Q: The target is a CRM domain-containing protein, with this sequence: MSIVLTSAQNRFLRGQAHDLKALLQTGGKGVTPAFVAELEDVLERHELIKVKVAAEDRETRDALIAEIIEHTGCALVQRIGHVAILYRPSKEKRQIVLPRG

The starting antibody Fv, numbered sequentially along each chain, is: VH: QVHLVQSGSELKKPGASVKVSCKASGYTFGVYIIKWVRQAPGQGLEWMGWINPHLGKSAYAQGFTGRFVFSLDTSVDTAFLEISSLKTEDTGIYYCATTSIVDDNVDDDDGGVALVWGRGTLVTVSS VL: QSVLTQPPSASGTPGQSVNISCSGSSSNIGDDLVYWYQQLPGTAPKLLIYRDDKRPSGVPDRFSGSKSDTSASLAISGLRSEDEADYYCATKVESEGVTLFGGGTKLTVL

Folding the sequences together gives this model.
């Protein structure tokens, strides 16, 4: 079950992500088990990340993002071109404090 | 709406230091990242980098990784730019800016954000 | 090297139209959103266009933006003397988290 963000939380996270550099990129084989394993680690360490989604069209891009969400339970904060902004609170060490509402 | 108030003009000699302030109001200080932009006399806008009040993290653009330091005082919602060992080529207007959401709807390809600028601080370095 | 190129100057007479170009590449304008800022003499830049072609509240509809491939254009119709300013295009390169500014165009209204 993926995380559901309020409008205020989404706006906050978009502001926080604005200047981040993408930490990961999907390869030619898409959302592989190896990619998911690395993504799990990066989400746990950073909570809010950018991922570059290598795809030829929007339908393929959106399908890859849906796979990412299904495998990780993360929230999709925003899509900008080929970049997906993803959020999942750390189980071990929370860094980001979301606004209420 | 967010409003950024910058400190007044500075006149300095080479070798001195300067500290420019940028106070945010009308918005929660930790919501958006504070960015710094330089404009030398008669020149265009030059991205310097940013500081995140929520996480206390910062990043500097190439060319600004030495004598330029961003800092925060979250108790008064203020970001600072400090420039040490001032050179005459540091003369210019220093703007702070922050990201503001101009569009509440999230779309696949919509950025929905833009910069809101402070009025700038003129720093003049001359011997 | 990622560079946004603008003509250094443009001019027109009151009532005319002018276009200000912004040339980039597939790695910036081609993949990312374009913004335009107006800088009136002695003032800070002000947002004019966001997301390629959107106007924020308070910006007259005589200002319009467009984008094609790796180039963007700001069109100003019905020129007025108060439009005399510097105009900057910008892009946010999302994967790198950096903002690129064009060199600016000084618009003179004669």
């Amino acid at each position: 079950m993926s995380i559901v963000l309020t409008s205020a939380q989404n706006r906050f996270l978009r502001g926080q992500a604005h200047d981040l550099k993408a930490l990961l990129q999907t390869g030619g084989k898409g959302v592989t088990p190896a990619f998911v394993a690395e993504l799990e680690d990066v989400l746990e360490r950073h909570e809010l990340i950018k991922v570059k989604v290598a795809a030829e069209d929007r339908e393929t891009r959106d399908a890859l993002i849906a796979e990412i969400i299904e495998h990780t339970g993360c929230a999709l904060v925003q899509r900008i071109g080929h970049v997906a902004i993803l959020y999942r609170p750390s189980k071990e060490k929370r860094q980001i404090v979301l606004p209420r509402g | 709406q967010v409003h950024l108030v910058q400190s007044g003009s500075e006149l300095k000699k080479p070798g001195a230091s300067v500290k420019v302030s940028c106070k945010a109001s009308g918005y929660t200080f930790g919501v958006y990242i504070i960015k710094w932009v330089r404009q030398a006399p008669g020149q265009g806008l030059e991205w310097m980098g940013w500081i995140n009040p929520h996480l206390g993290k910062s990043a500097y653009a190439q060319g600004f990784t030495g004598r330029f330091v961003f800092s925060l005082d979250t108790s008064v919602d203020t970001a600072f730019l400090e420039i040490s060992s001032l050179k005459t080529e540091d003369t210019g207007i220093y703007y702070c800016a922050t990201t503001s959401i101009v569009d509440d709807n999230v779309d696949d390809d919509d950025g929905g954000v833009a910069l809101v600028w402070g009025r700038g601080t003129l720093v003049t370095v001359s011997s | 090297q990622s560079v946004l190129t603008q003509p250094p100057s443009a001019s027109g007479t009151p009532g005319q139209s002018v276009n200000i170009s912004c040339s980039g590449s597939s790695s910036n304008i081609g993949d990312d959103l374009v913004y335009w800022y107006q800088q009136l003499p002695g003032t800070a830049p002000k947002l004019l266009i966001y997301r390629d072609d959107k106007r924020p509240s308070g910006v007259p509809d005589r200002f319009s933006g467009s984008k094609s491939d790796t180039s963007a254009s700001l069109a100003i119709s019905g020129l007025r003397s108060e439009d005399e300013a510097d105009y900057y295009c910008a892009t946010k390169v999302e994967s790198e988290g950096v903002t690129l500014f064009g060199g600016g165009t000084k618009l003179t209204v004669l």

A: All structures and effects described here come from a prediction model rather than measurement, and real binding may differ.

Q: What happens with VH L to V at position 55, VH D to N at position 110 and VL E to D at position 94?

A: This mutant is predicted to diminish binding, so the starting design remains the parent sequence. Originally VL E94 forms a salt bridge with target K50, VH L55 rests against target Q95, and the VH D110 backbone hydrogen-bonds to target Q78. Shorter side chains may fall out of reach, but the mutant cannot be placed reliably, so its contacts are unknown.

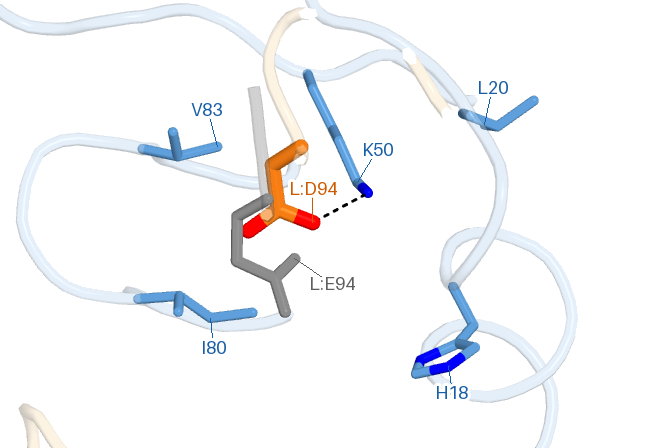
VL E to D at position 94 near target K50, I80 and V83, with old side chains gray, new ones orange and target residues blue. Only one of the repeated predictions is pictured each time, with dashes for its possible hydrogen bonds; the text counts only contacts that most of the models share.

Q: What about VH T to V at position 99, VH D to I at position 108 and VL L to E at position 33?

A: Together they are predicted to boost binding, and all three enter the parent sequence. VH D108 only grazes target R79, whereas isoleucine lies against target strand residues L76, Q78 and R79 and makes a backbone hydrogen bond with R79. Its branched, nonpolar side chain plausibly suits that surface, though the credit may be shared. VH V99 keeps the contact with target H18, and VL position 33 makes no lasting contact either way.

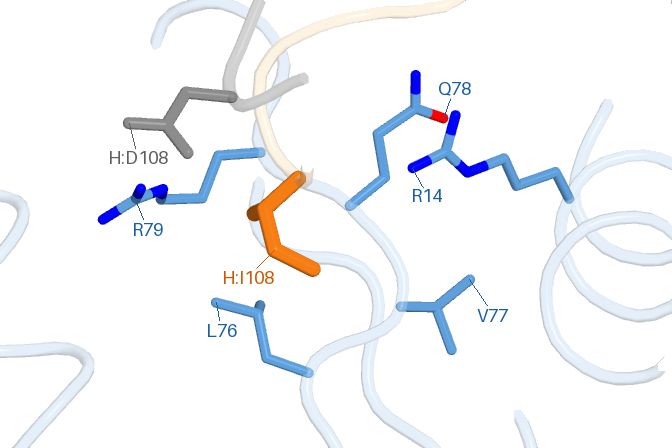
VH D to I at position 108 beside target L76, Q78 and R79.

Q: And VH I to T at position 108, VH D to E at position 109 and VL G to L at position 97?

A: These are predicted to diminish binding sharply, and the antibody shifts. VH T108 retains only target Q78. VH E109 pairs with target R61 instead of R58 and R79, suggesting that reach matters alongside charge. VL L97 loses glycine's faint contacts.

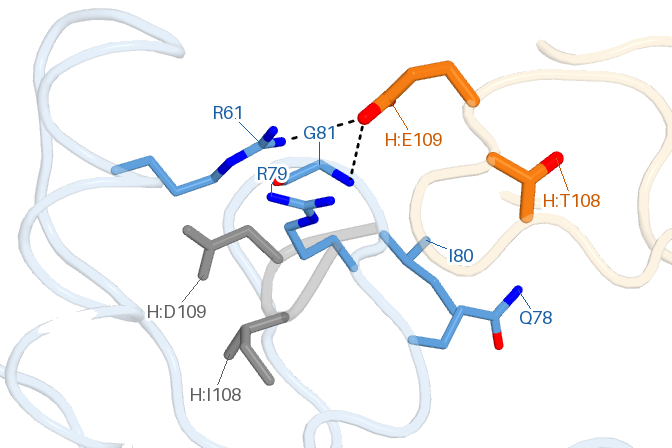
VH I to T at position 108 and D to E at position 109, near target R61, Q78 and R79.

Q: How do VH V to F at position 31, VH D to N at position 104 and VL D to E at position 31 fare?

A: The combination is predicted to boost binding and becomes the parent sequence. VH F31 keeps valine's contacts with target F12 and Q16 and also reaches P99, probably because its ring spans more nonpolar surface. VH N104 settles closer against target R11, while VL E31 has no persistent contact here.

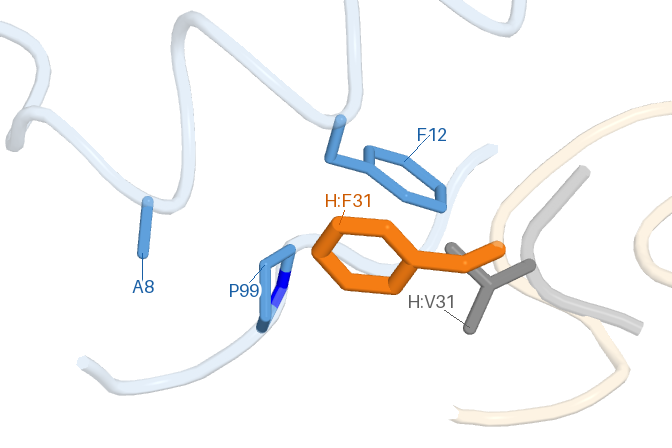
VH V to F at position 31 beside target F12 and P99.

Q: What follows from three VH replacements, S to L at position 100, V to S at position 102 and L to T at position 115?

A: They are predicted to boost binding and are carried into the parent sequence. None of the new residues touches the target consistently, so direct contacts do not explain it. The loop may settle differently: VH K35, W50 and L55 gain packing against target D19, L20 and I96 respectively, although some contacts with target R11 and Q78 fade.

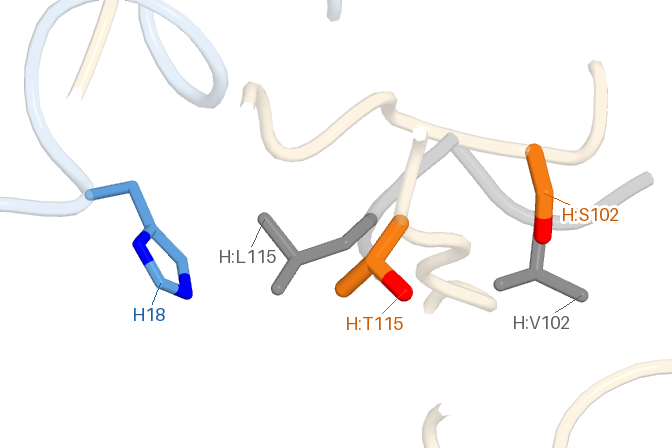
VH L to T at position 115 and V to S at position 102, with target H18.

Q: What about VH F to L at position 31, VH V to D at position 106 and VL V to I at position 98?

A: This set is predicted to diminish binding greatly. VH L31 still meets target F12 and Q16 but misses P99. VH D106 loses valine's light touch on target N10 and R14, and VL position 98 stays out of contact.

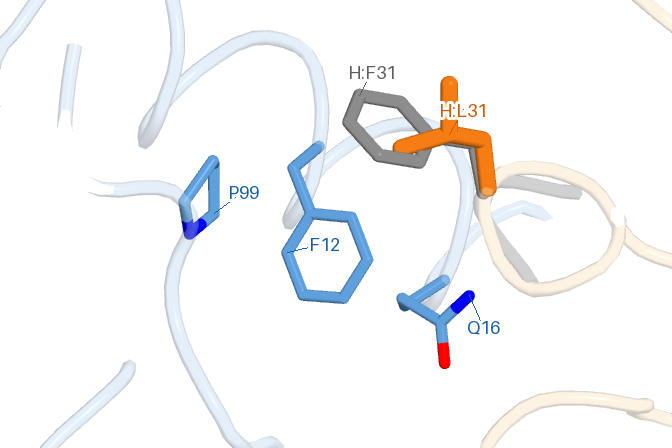
VH F to L at position 31 near target F12, Q16 and P99.

Q: And in VH, F to V at position 31, L to E at position 55 and N to M at position 104?

A: Binding is predicted to diminish steeply. Target P99 is again lost, supporting a role for the aromatic ring. VH E55 gives up leucine's packing on target Q95 and I96, where a charge may fit poorly, and VH M104 loses a faint contact with target R11.

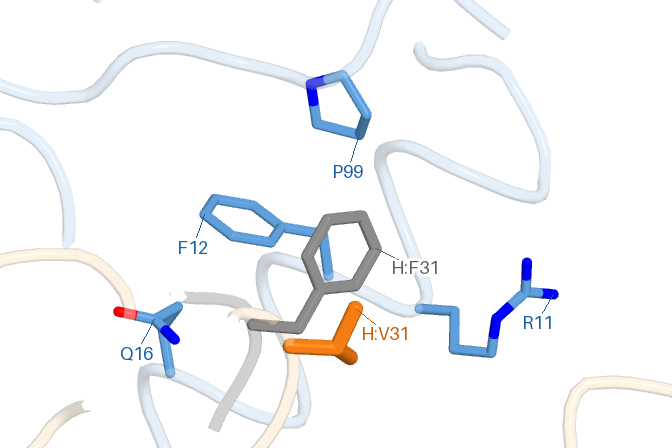
VH F to V at position 31 near target F12, Q16 and P99.

Q: What comes of VH I to L at position 33, K to R at position 35 and N to I at position 104?

A: Predicted binding is essentially unchanged, and the parent sequence stays. VH L33 sits closer to target Q16 and D19, while VH R35 preserves the salt bridge to D19, so either positive side chain seems to serve. VH position 104 still just brushes target R11.

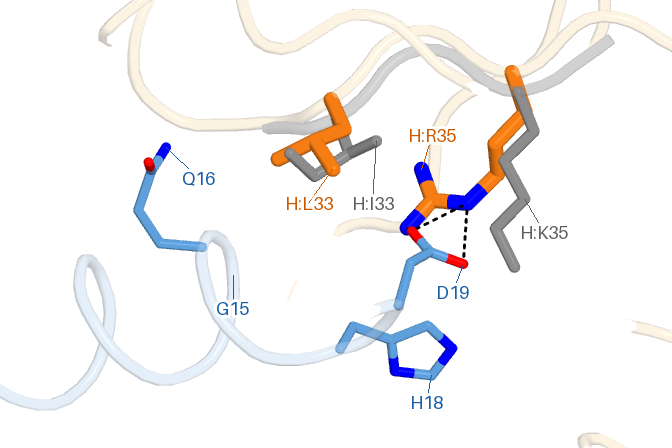
VH I to L at position 33 and K to R at position 35, near target Q16 and D19.

Q: How about VH F to S at position 29, VL E to L at position 33 and VL E to I at position 94?

A: The mutant is predicted to diminish binding severely, and its position shifts. VL I94 packs against target I80 and V83 but cannot form glutamate's salt bridge with K50. VL L33 loses the contact that E33 makes with target I80 in this parent sequence. VH position 29 touches nothing steadily, but may support its loop, since VH G30 and F31 lose their hydrogen bonds to target Q16.

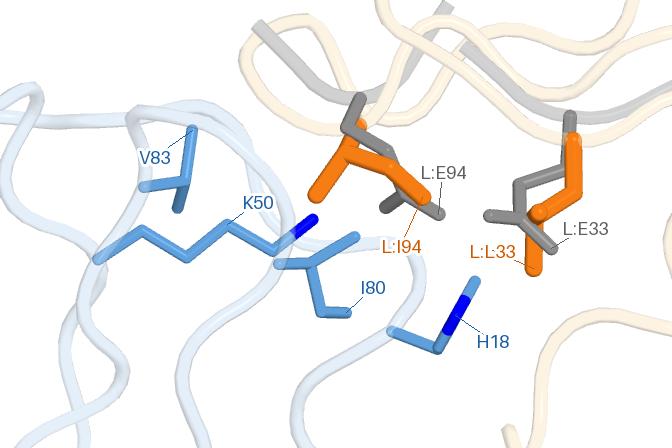
VL E to I at position 94 and E to L at position 33, near target K50, I80 and V83.

Q: What about VH H to K at position 54, VH I to Q at position 108 and VL E to L at position 33?

A: These too are predicted to diminish binding substantially. VH H54 nestles among target F12, Q16 and V97 and hydrogen-bonds to the V97 backbone, whereas flexible lysine keeps only F12. VH Q108 keeps only target L76. VL L33 does contact target I80 here, so the VH replacements look the likelier causes.

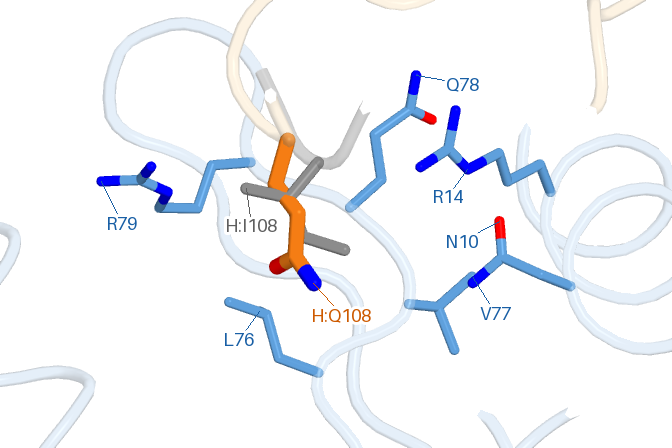
VH I to Q at position 108 beside target L76, Q78 and R79.

Q: And VH K to R at position 57, VH D to N at position 109 and VL S to A at position 95?

A: They are predicted to diminish binding. VH D109 forms salt bridges with target R58, R61 and R79, and neutral asparagine loses all three. That probably outweighs the new backbone hydrogen bond between VL A95 and target A22. VH R57 preserves the hydrogen bond to target Q95.

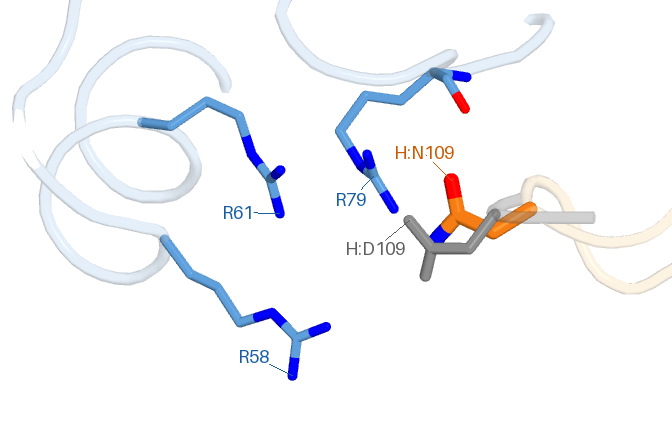
VH D to N at position 109 with target R58, R61 and R79.

Q: What happens in VL with R to G at position 51, S to N at position 95 and G to L at position 97?

A: Binding is predicted to diminish markedly. VL G51 gives up most of arginine's contact with target I80, and VL N95 loses serine's light contacts. VL L97 now presses on target D19 and L20 while VH W50 loses both, suggesting that the added bulk displaces the tryptophan.

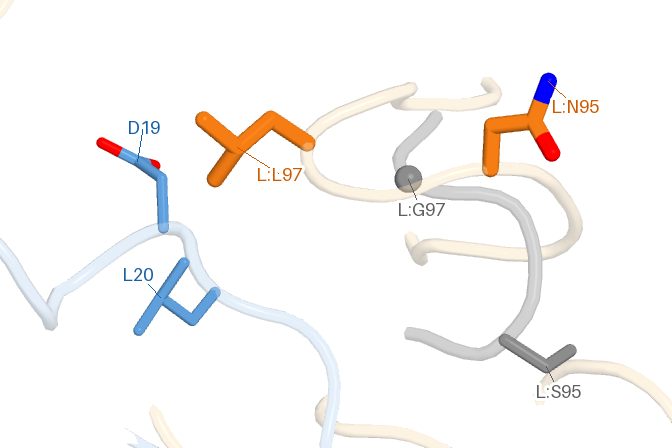
VL G to L at position 97 and S to N at position 95, near target D19 and L20.

Q: What about VH I to T at position 33, VL E to F at position 94 and VL E to Y at position 96?

A: This trio is predicted to diminish binding heavily. VH T33 gains a hydrogen bond to target D19, but VL F94 abandons target A22, K50 and V83 and merely skims K21, which VL Y96 no longer touches. Removing two negative charges beside these lysines is probably costly.

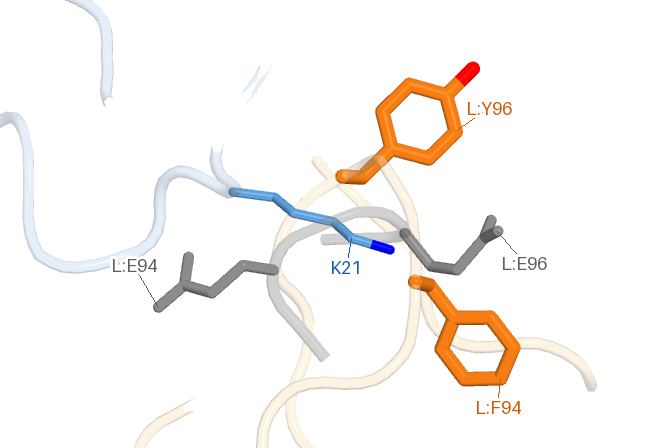
VL E to F at position 94 and E to Y at position 96, with target K21.

Q: And in VH, I to N at position 33, V to D at position 106 and I to W at position 108?

A: The result is a mutant predicted to diminish binding. VH W108 leaves the target strand for D57, R58 and R61, perhaps being too large for isoleucine's place. VH N33 hydrogen-bonds to target D19, but VH D106 again has no stable contact.

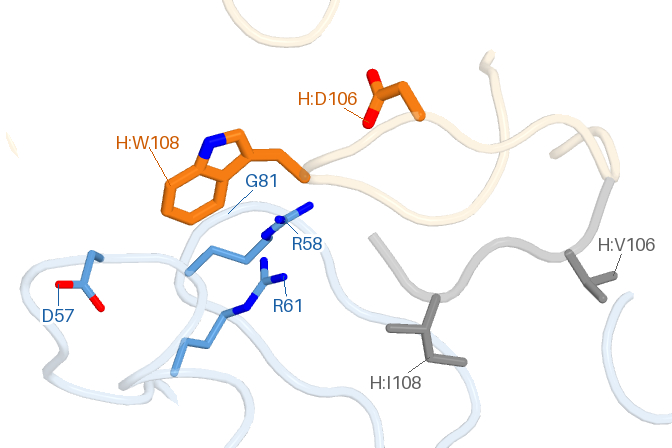
VH I to W at position 108 and V to D at position 106, with target D57, R58 and R61.

Q: How do VH K to H at position 35, VL E to W at position 33 and VL Y to I at position 35 fare?

A: They are predicted to diminish binding strongly. VH H35, likely uncharged, trades the salt bridge with target D19 for a hydrogen bond. VL W33 loses target I80, and VL I35 loses tyrosine's slight contact with target H18.

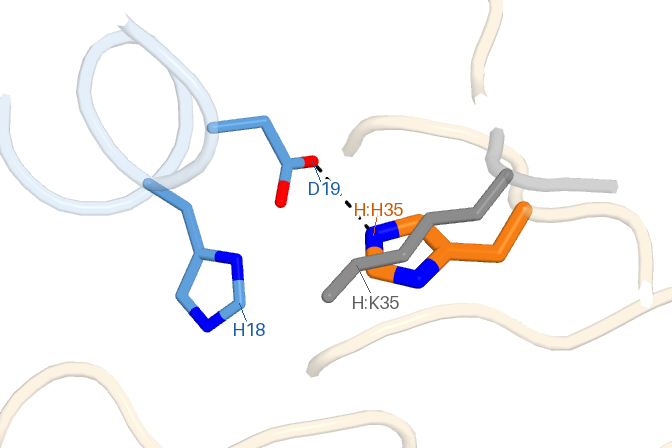
VH K to H at position 35 beside target H18 and D19.

Q: Which design comes out best?

A: The fifth mutant, which is predicted to boost binding greatly over the start and has a confidently modelled interface. It carries all nine replacements from the second, fourth and fifth mutants: VH: QVHLVQSGSELKKPGASVKVSCKASGYTFGFYIIKWVRQAPGQGLEWMGWINPHLGKSAYAQGFTGRFVFSLDTSVDTAFLEISSLKTEDTGIYYCATVLISDNNVDIDDGGVATVWGRGTLVTVSS VL: QSVLTQPPSASGTPGQSVNISCSGSSSNIGEDEVYWYQQLPGTAPKLLIYRDDKRPSGVPDRFSGSKSDTSASLAISGLRSEDEADYYCATKVESEGVTLFGGGTKLTVL

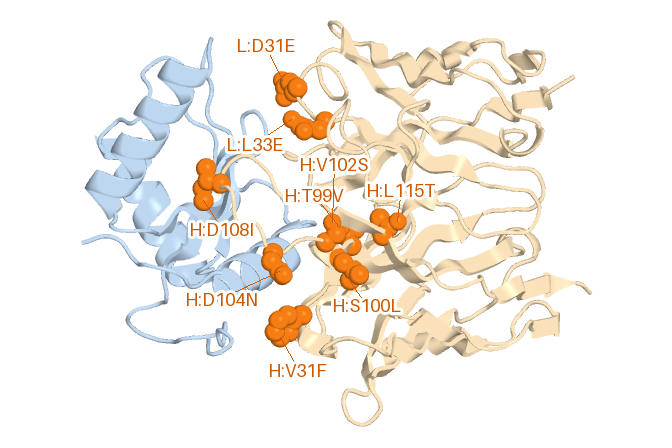
The final complex, with the target pale blue, the antibody pale orange and the replaced side chains as orange spheres.

Q: What does this target want from a binder?

A: Every mutant combines replacements, so individual preferences are inferences. The predictions favor an aromatic ring at VH 31 spanning target F12 and P99, histidine at VH 54 by target Q16 and V97, leucine at VH 55 against target I96, and isoleucine at VH 108 along target L76 to R79.

They also favor matched charges: aspartate at VH 109 among the target arginines, glutamate at VL 94 for target K50, and lysine or arginine at VH 35 for target D19. They weigh against neutralizing those charges, shrinking VH 31, putting polar or oversized residues at VH 108, and adding bulk at VL 97, where glycine seems to leave VH W50 room to meet the target.